# Shaping a minibinder for a Veillonella DNA specificity protein

The target is a type I restriction modification DNA specificity domain-containing protein from Veillonella, possibly a single domain of it.

Target sequence: MKLYARKVVLASEAGNIERAQPGKEYPAGTYIIPLSGVNRAVCEVLMEPREVNSRFACITFKDDMHPHYLAAIMDREIDRFLTRYATGINLQMDALQKYFKVEIHTDKATRDAIGEMQRKAQEAIEYEKKVIELNKECKKYMLSNMFPD

Starting binder, 72 residues: SDVDEEIEELKDEFDEAVEKLLKVAGNPKLSAKVRKAIIKSLNMALSFDEDDEDDIEELKEVIKEAKEVLAE

Structure prediction before any mutation:
Amino acid sequence: MKLYARKVVLASEAGNIERAQPGKEYPAGTYIIPLSGVNRAVCEVLMEPREVNSRFACITFKDDMHPHYLAAIMDREIDRFLTRYATGINLQMDALQKYFKVEIHTDKATRDAIGEMQRKAQEAIEYEKKVIELNKECKKYMLSNMFPD
Amino acid sequence: SDVDEEIEELKDEFDEAVEKLLKVAGNPKLSAKVRKAIIKSLNMALSFDEDDEDDIEELKEVIKEAKEVLAE
């Protein structure tokens, strides 16, 4: 792996940035950012292809980018960007085109390894959440059936 | 150059630790200690700056934690 080979690039040079078009399906690996009602919590990487509401900008990268790799790097990149360039609850497409920078590993195999590590960590977290929820529901069921009166 | 060699040795240790953590990351019943080590290693892999002394010190700590969980 080449964990230490990274470069800072403009998102508009590393990919295409456009306002989401009605009826257009965006591929997995597209990063979406709201242009109105700006809230970091709704910024996300698409894990499956889907249509996107026209209040969002869509960034589709030129290189083959692992979606979980992108999820790992974009949380930090977007925080710094929105702090500096969002005006109230609005964000201009021009600001995204001119100023959104991301730091990306230059080696694809390294990006894929990081992406797999992120995916596996996320799956372990989700599995644990499901086990906890099942245990809670099982306990509720057992308590309600042990004392039927 | 001695400092540079020490940094390169740390990077080699980290590469090895990451590769080993990748092998165990496929287990959905990971202990909390292993998950924590994976997340710390992931954050370091994303942002390590060898010119930042705080990052160098953090890398040493991350490697130590990874080795501890891998030995169990």

The site includes the target's N-terminal loop (M1 to Y4), its strand residues R6 and H105, and its helical surfaces around A72 and from A113 to E128. The binder faces it with two helices and adjoining loops.

Every effect described here rests on how a structure prediction model rates the interface, so structures and outcomes alike are computed, not measured. Each variant is made from and compared with the working design, the best one so far. Residues belong to the binder unless assigned to the target.

## 1. A25Y

With A25Y, the binder is predicted to bind more weakly. Loop residue A25 rests against target K120, whereas the tyrosine variant cannot be placed reliably. The ring may be too bulky for this loop.

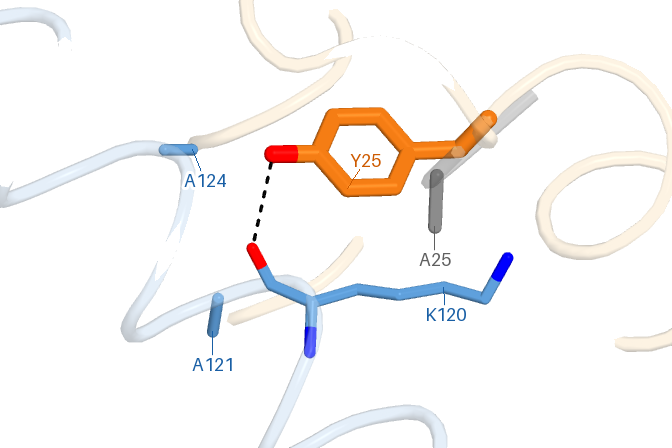
A25Y near target K120, A121 and A124, with the old side chain gray, the new orange and target residues blue. Throughout, dashed lines are the polar contacts of just the one model drawn; the text follows the consensus of the predictions, so the two can differ.

## 2. F14V + A25L

F14V + A25L makes predicted binding much weaker. F14, in helix 1, lies against target L3 and Y4, and A25 meets target K120. The variant has no dependable pose. Losing the aromatic surface or enlarging the loop residue could each be responsible.

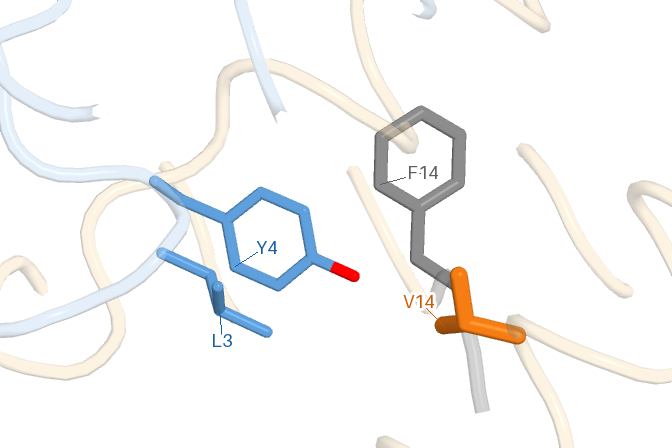
F14V beside target L3 and Y4.

## 3. K11L + L46Y

The K11L + L46Y variant is predicted to bind far more weakly. K11, in helix 1, touches target Y4 and makes a backbone hydrogen bond with it, while L46, in helix 2, meets target A72. The new contacts are uncertain, and neither replacement can be blamed alone.

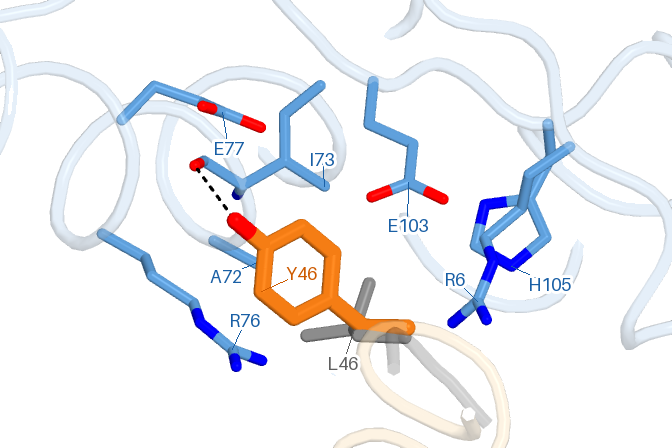
L46Y among target R6, A72, I73, R76, E77, E103 and H105.

## 4. A45T

Predicted binding is weaker with A45T. A45, in helix 2, forms a backbone hydrogen bond with target H105. The variant has no clear placement, perhaps because branched threonine hinders such a close approach.

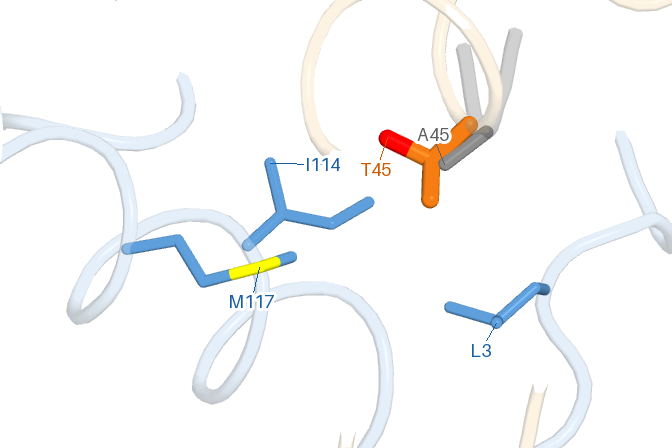
A45T near target L3, I114 and M117.

## 5. D15E + N27K

D15E + N27K is predicted to bind more tightly and becomes the working design. In helix 1, D15's hydrogen bond to target Y4 gives way to E15 lying against target L3 and Y4, and A45 also reaches target L3. Loop position 27 has no lasting contact before or after. Glutamate's extra reach is thus a plausible explanation, though the pair does not isolate it.

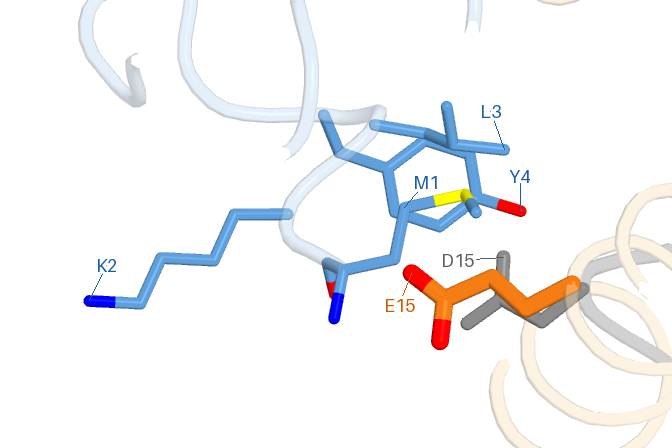
D15E beside target M1, K2, L3 and Y4.

## 6. E15L

E15L leaves predicted binding much weaker. Glutamate lies along target L3 and Y4, but with leucine no reliable complex emerges. Hydrophobic surface alone seems insufficient here.

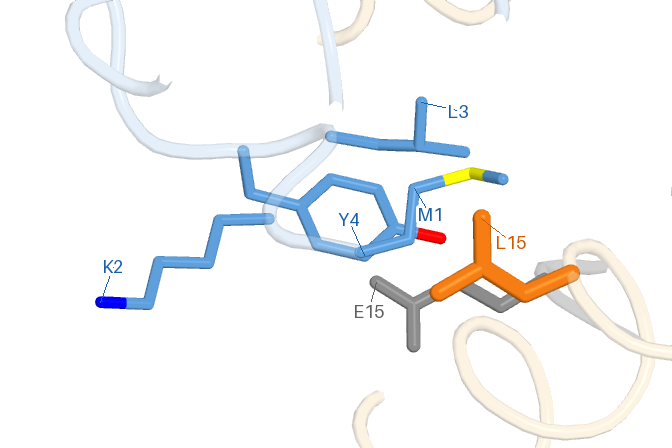
E15L near target M1 to Y4, with the variant laid onto the earlier design's pose.

## 7. F14Y + V18I

For F14Y + V18I, predicted binding is far weaker. Y14 keeps the contact with target L3. One turn along helix 1, I18 retains target M1 and M117 but loses target L3. A45 and L46 lose target L3 and I114, respectively, while A25 and L30 gain interactions with target K120. Added bulk at either position may disturb a close fit.

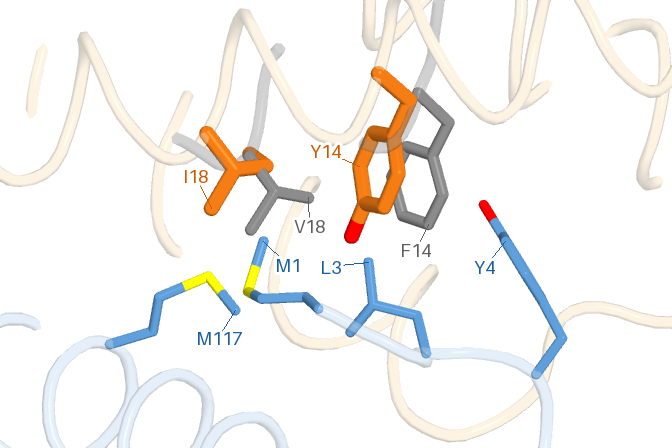
F14Y and V18I with target M1, L3, Y4 and M117.

## 8. A45N

The binder carrying A45N is predicted to bind much more weakly. Alanine touches target L3 and keeps its backbone bond to target H105, whereas asparagine leaves the pose uncertain. Together with threonine, this suggests room for only a small side chain.

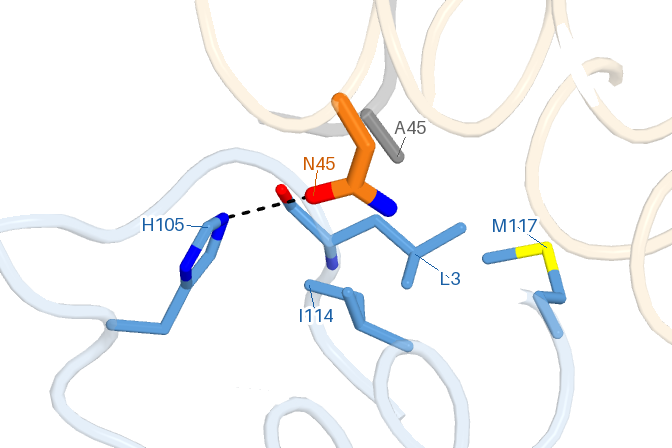
A45N among target L3, H105, I114 and M117.

## 9. S47Y

S47Y leaves predicted binding essentially unchanged, and serine stays. This helix 2 serine only grazes target R6 and R76. Tyrosine settles against the latter, and A25 gains a backbone hydrogen bond to target K120. Extra contacts need not improve a design.

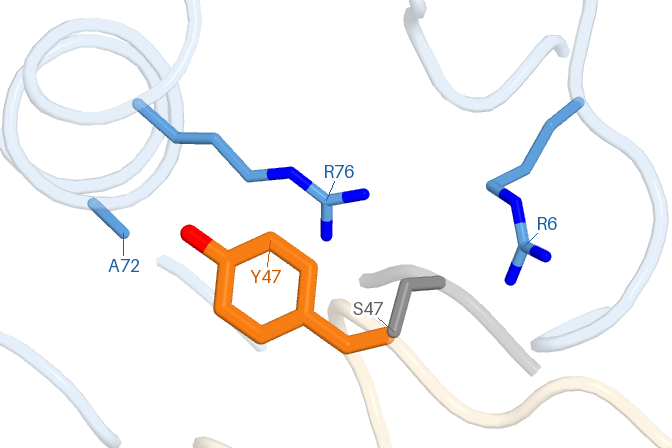
S47Y near target R6, A72 and R76.

## 10. E15M

With E15M, predicted binding is much weaker. Methionine keeps target L3 but loses target Y4, which F14 now touches. K11's backbone bond to target Y4 disappears, and V18 and L22 lose target M1 and A113, respectively. As with leucine, the likely drawback is the missing carboxylate.

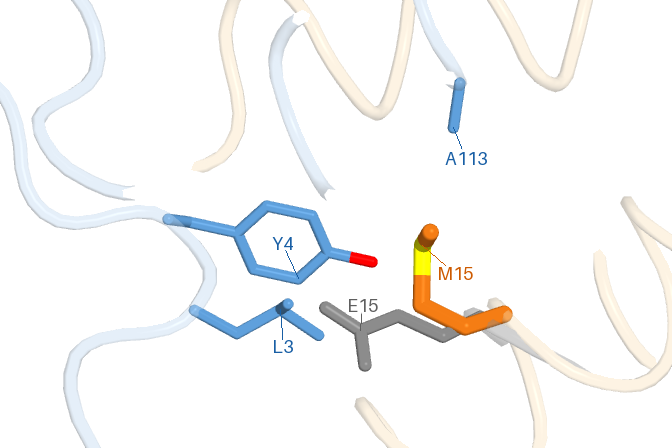
E15M with target L3, Y4 and A113, the old binder laid onto the new pose.

## 11. F48Q

F48Q is predicted to bind far more weakly. F48, in the loop after helix 2, rests on target Y4 and forms a backbone hydrogen bond with target R6. The glutamine variant has no trustworthy pose, suggesting that the aromatic ring anchors this loop.

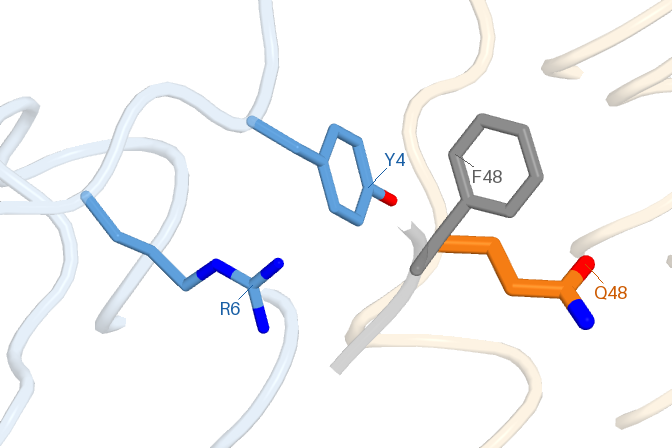
F48Q beside target Y4 and R6.

## 12. V18S

V18S gives weaker predicted binding. Valine sits among target M1, L3 and M117, while serine merely brushes the first. New contacts from E19 to target M1 and from A25 to target K120 apparently cannot make up for the lost hydrophobic packing.

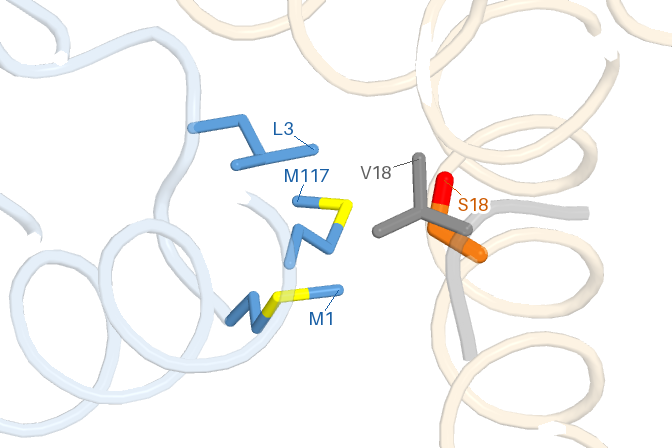
V18S among target M1, L3 and M117.

## 13. V18E + E19L

Predicted binding is much weaker for V18E + E19L. V18 occupies the hydrophobic patch, its neighbor E19 hardly reaches target M1, and the variant cannot be positioned with confidence. Burying a charge at position 18 is a likely cost, although E19L may contribute.

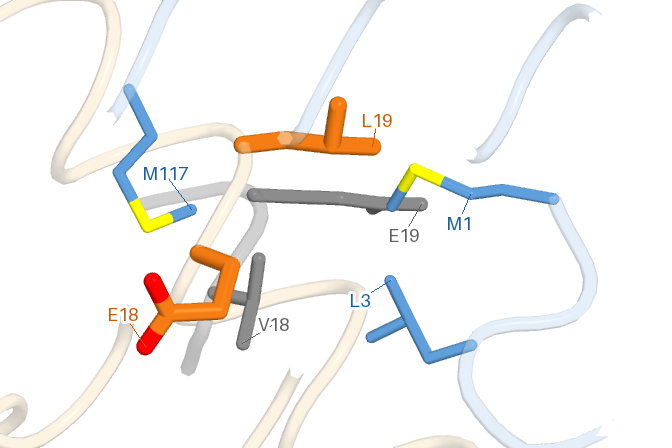
V18E and E19L near target M1, L3 and M117.

## 14. K29I + L46E

The K29I + L46E pair is predicted to bind much more weakly. Loop residue K29 has no persistent contact, whereas L46 lies against target A72 and I114. The new pose is unresolved. A carboxylate probably suits those nonpolar partners poorly, but its effect is not isolated.

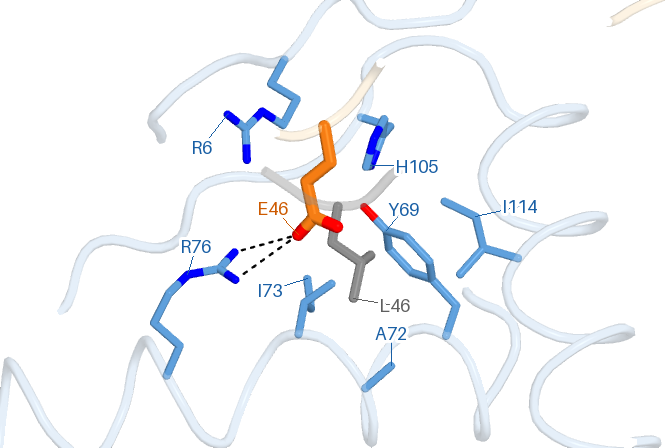
L46E among target R6, Y69, A72, I73, R76, H105 and I114.

## 15. A25D

With A25D, predicted binding is stronger, and the replacement joins the working design. Position 25 gives up target K120 and has no stable partner, but L22 and L30 now meet that lysine. E15 gains target M1, while A45 loses target L3. Unlike bulky tyrosine, short, acidic aspartate may help indirectly, by adjusting the loop or complementing the lysine's charge.

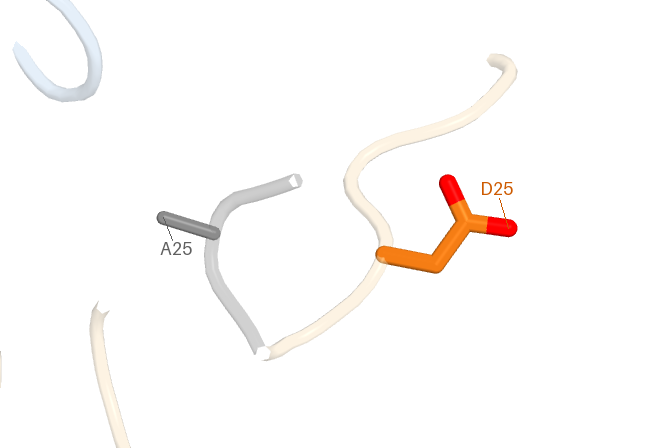
A25D, with the old binder laid onto the new pose and no target residue close enough to draw.

## 16. K11L + L30I

K11L + L30I is predicted to bind more weakly. Position 11 keeps target Y4 and adds target L3, while loop position 30 keeps target K120 and adds target A124. The binder shifts, gaining a salt bridge from D51 to target K2, but F14, E15 and I39 lose target L3, M1 and A121, respectively. These losses may outweigh the gains.

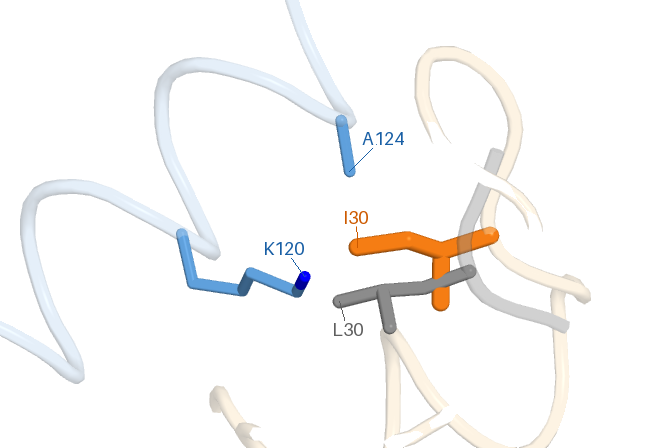
L30I beside target K120 and A124.

## 17. K11L + I39M

For K11L + I39M, predicted binding is far weaker. The pose shifts, and position 11 trades target Y4 for target M1. In helix 2, M39 loses isoleucine's contact with target A121, and F14 again leaves target L3. Every K11L variant so far fares worse, though always with a second replacement.

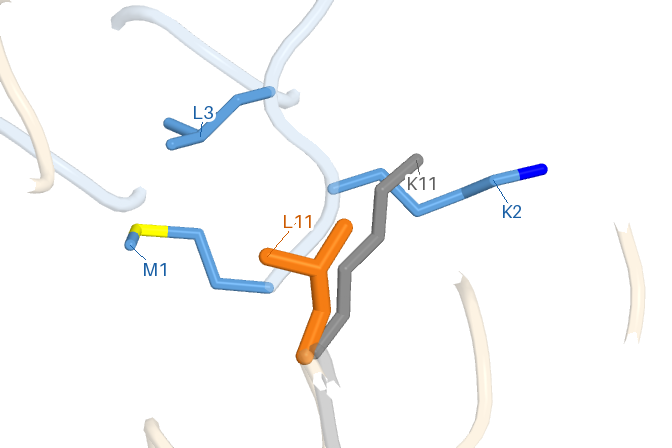
K11L near target M1, K2 and L3, with the old binder laid onto the new pose.

## 18. K11Q

The K11Q variant is predicted to bind more tightly and is carried forward. Lysine touches only target Y4, whereas glutamine lies along target K2, L3 and Y4 and hydrogen bonds to the backbone of target L3. I7 gains target Y4, and F14 and E15 gain interactions with target M1, although I39 loses target A121. The amide appears to suit the target's exposed backbone in a way leucine cannot.

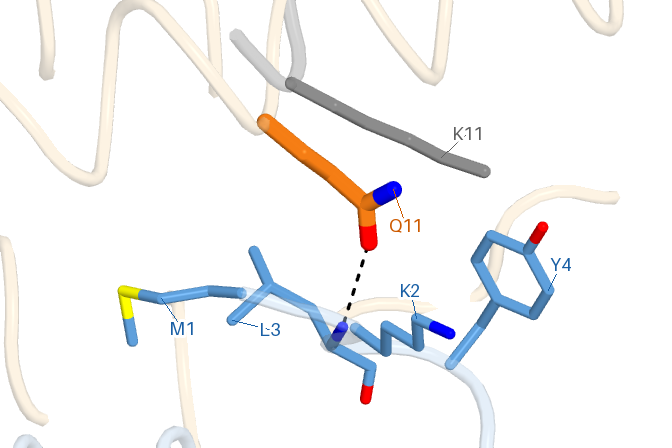
K11Q beside target M1, K2, L3 and Y4.

## 19. L46Q + F48W

L46Q + F48W makes predicted binding much weaker. L46 meets target A72 and F48 meets target L3 and Y4, with backbone hydrogen bonds to target R76 and R6, respectively. No reliable arrangement emerges for the variant. Polarity at 46, a larger ring at 48, or both may be responsible.

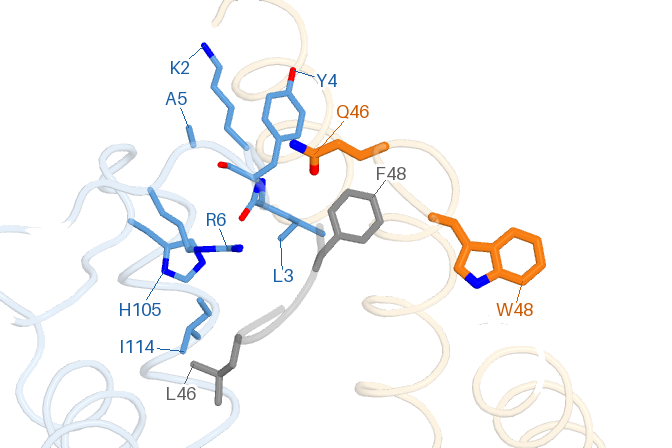
L46Q and F48W near target K2 to R6, H105 and I114, with the variant laid onto the earlier design's pose.

## The resulting design and the target's preferences

The best design carries K11Q + D15E + A25D + N27K. It has a confidently modelled interface and is predicted to bind far more tightly than the start.

Final sequence: SDVDEEIEELQDEFEEAVEKLLKVDGKPKLSAKVRKAIIKSLNMALSFDEDDEDDIEELKEVIKEAKEVLAE

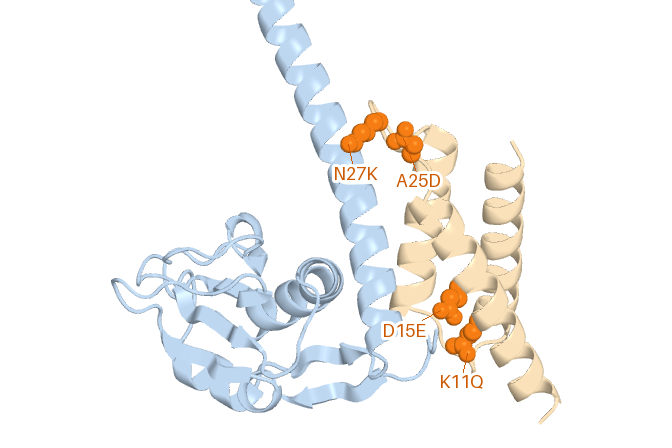
The whole final complex, with the target pale blue, the binder pale orange and side chains that differ from the start as orange spheres.

Along the target's N-terminal loop, the predictions favor polar side chains long enough to reach its backbone: glutamine at binder position 11 and glutamate at 15. Leucine and methionine at 15 are strongly disfavored.

They also favor closely fitted hydrophobic residues. F14 covers target M1 and L3, and F48 covers target L3 and Y4. V18, L22, I38 and L42 surround target M117, although only V18 is varied among these. Helix 2 does best with a small alanine at 45 and, judging from paired replacements, leucine at 46. In the loop near target K120, aspartate is preferred at 25 even without a steady contact.

The predictions argue against bulk at 25 or 45, polar replacements at 18 or 48, and new peripheral contacts that come at the expense of this central packing.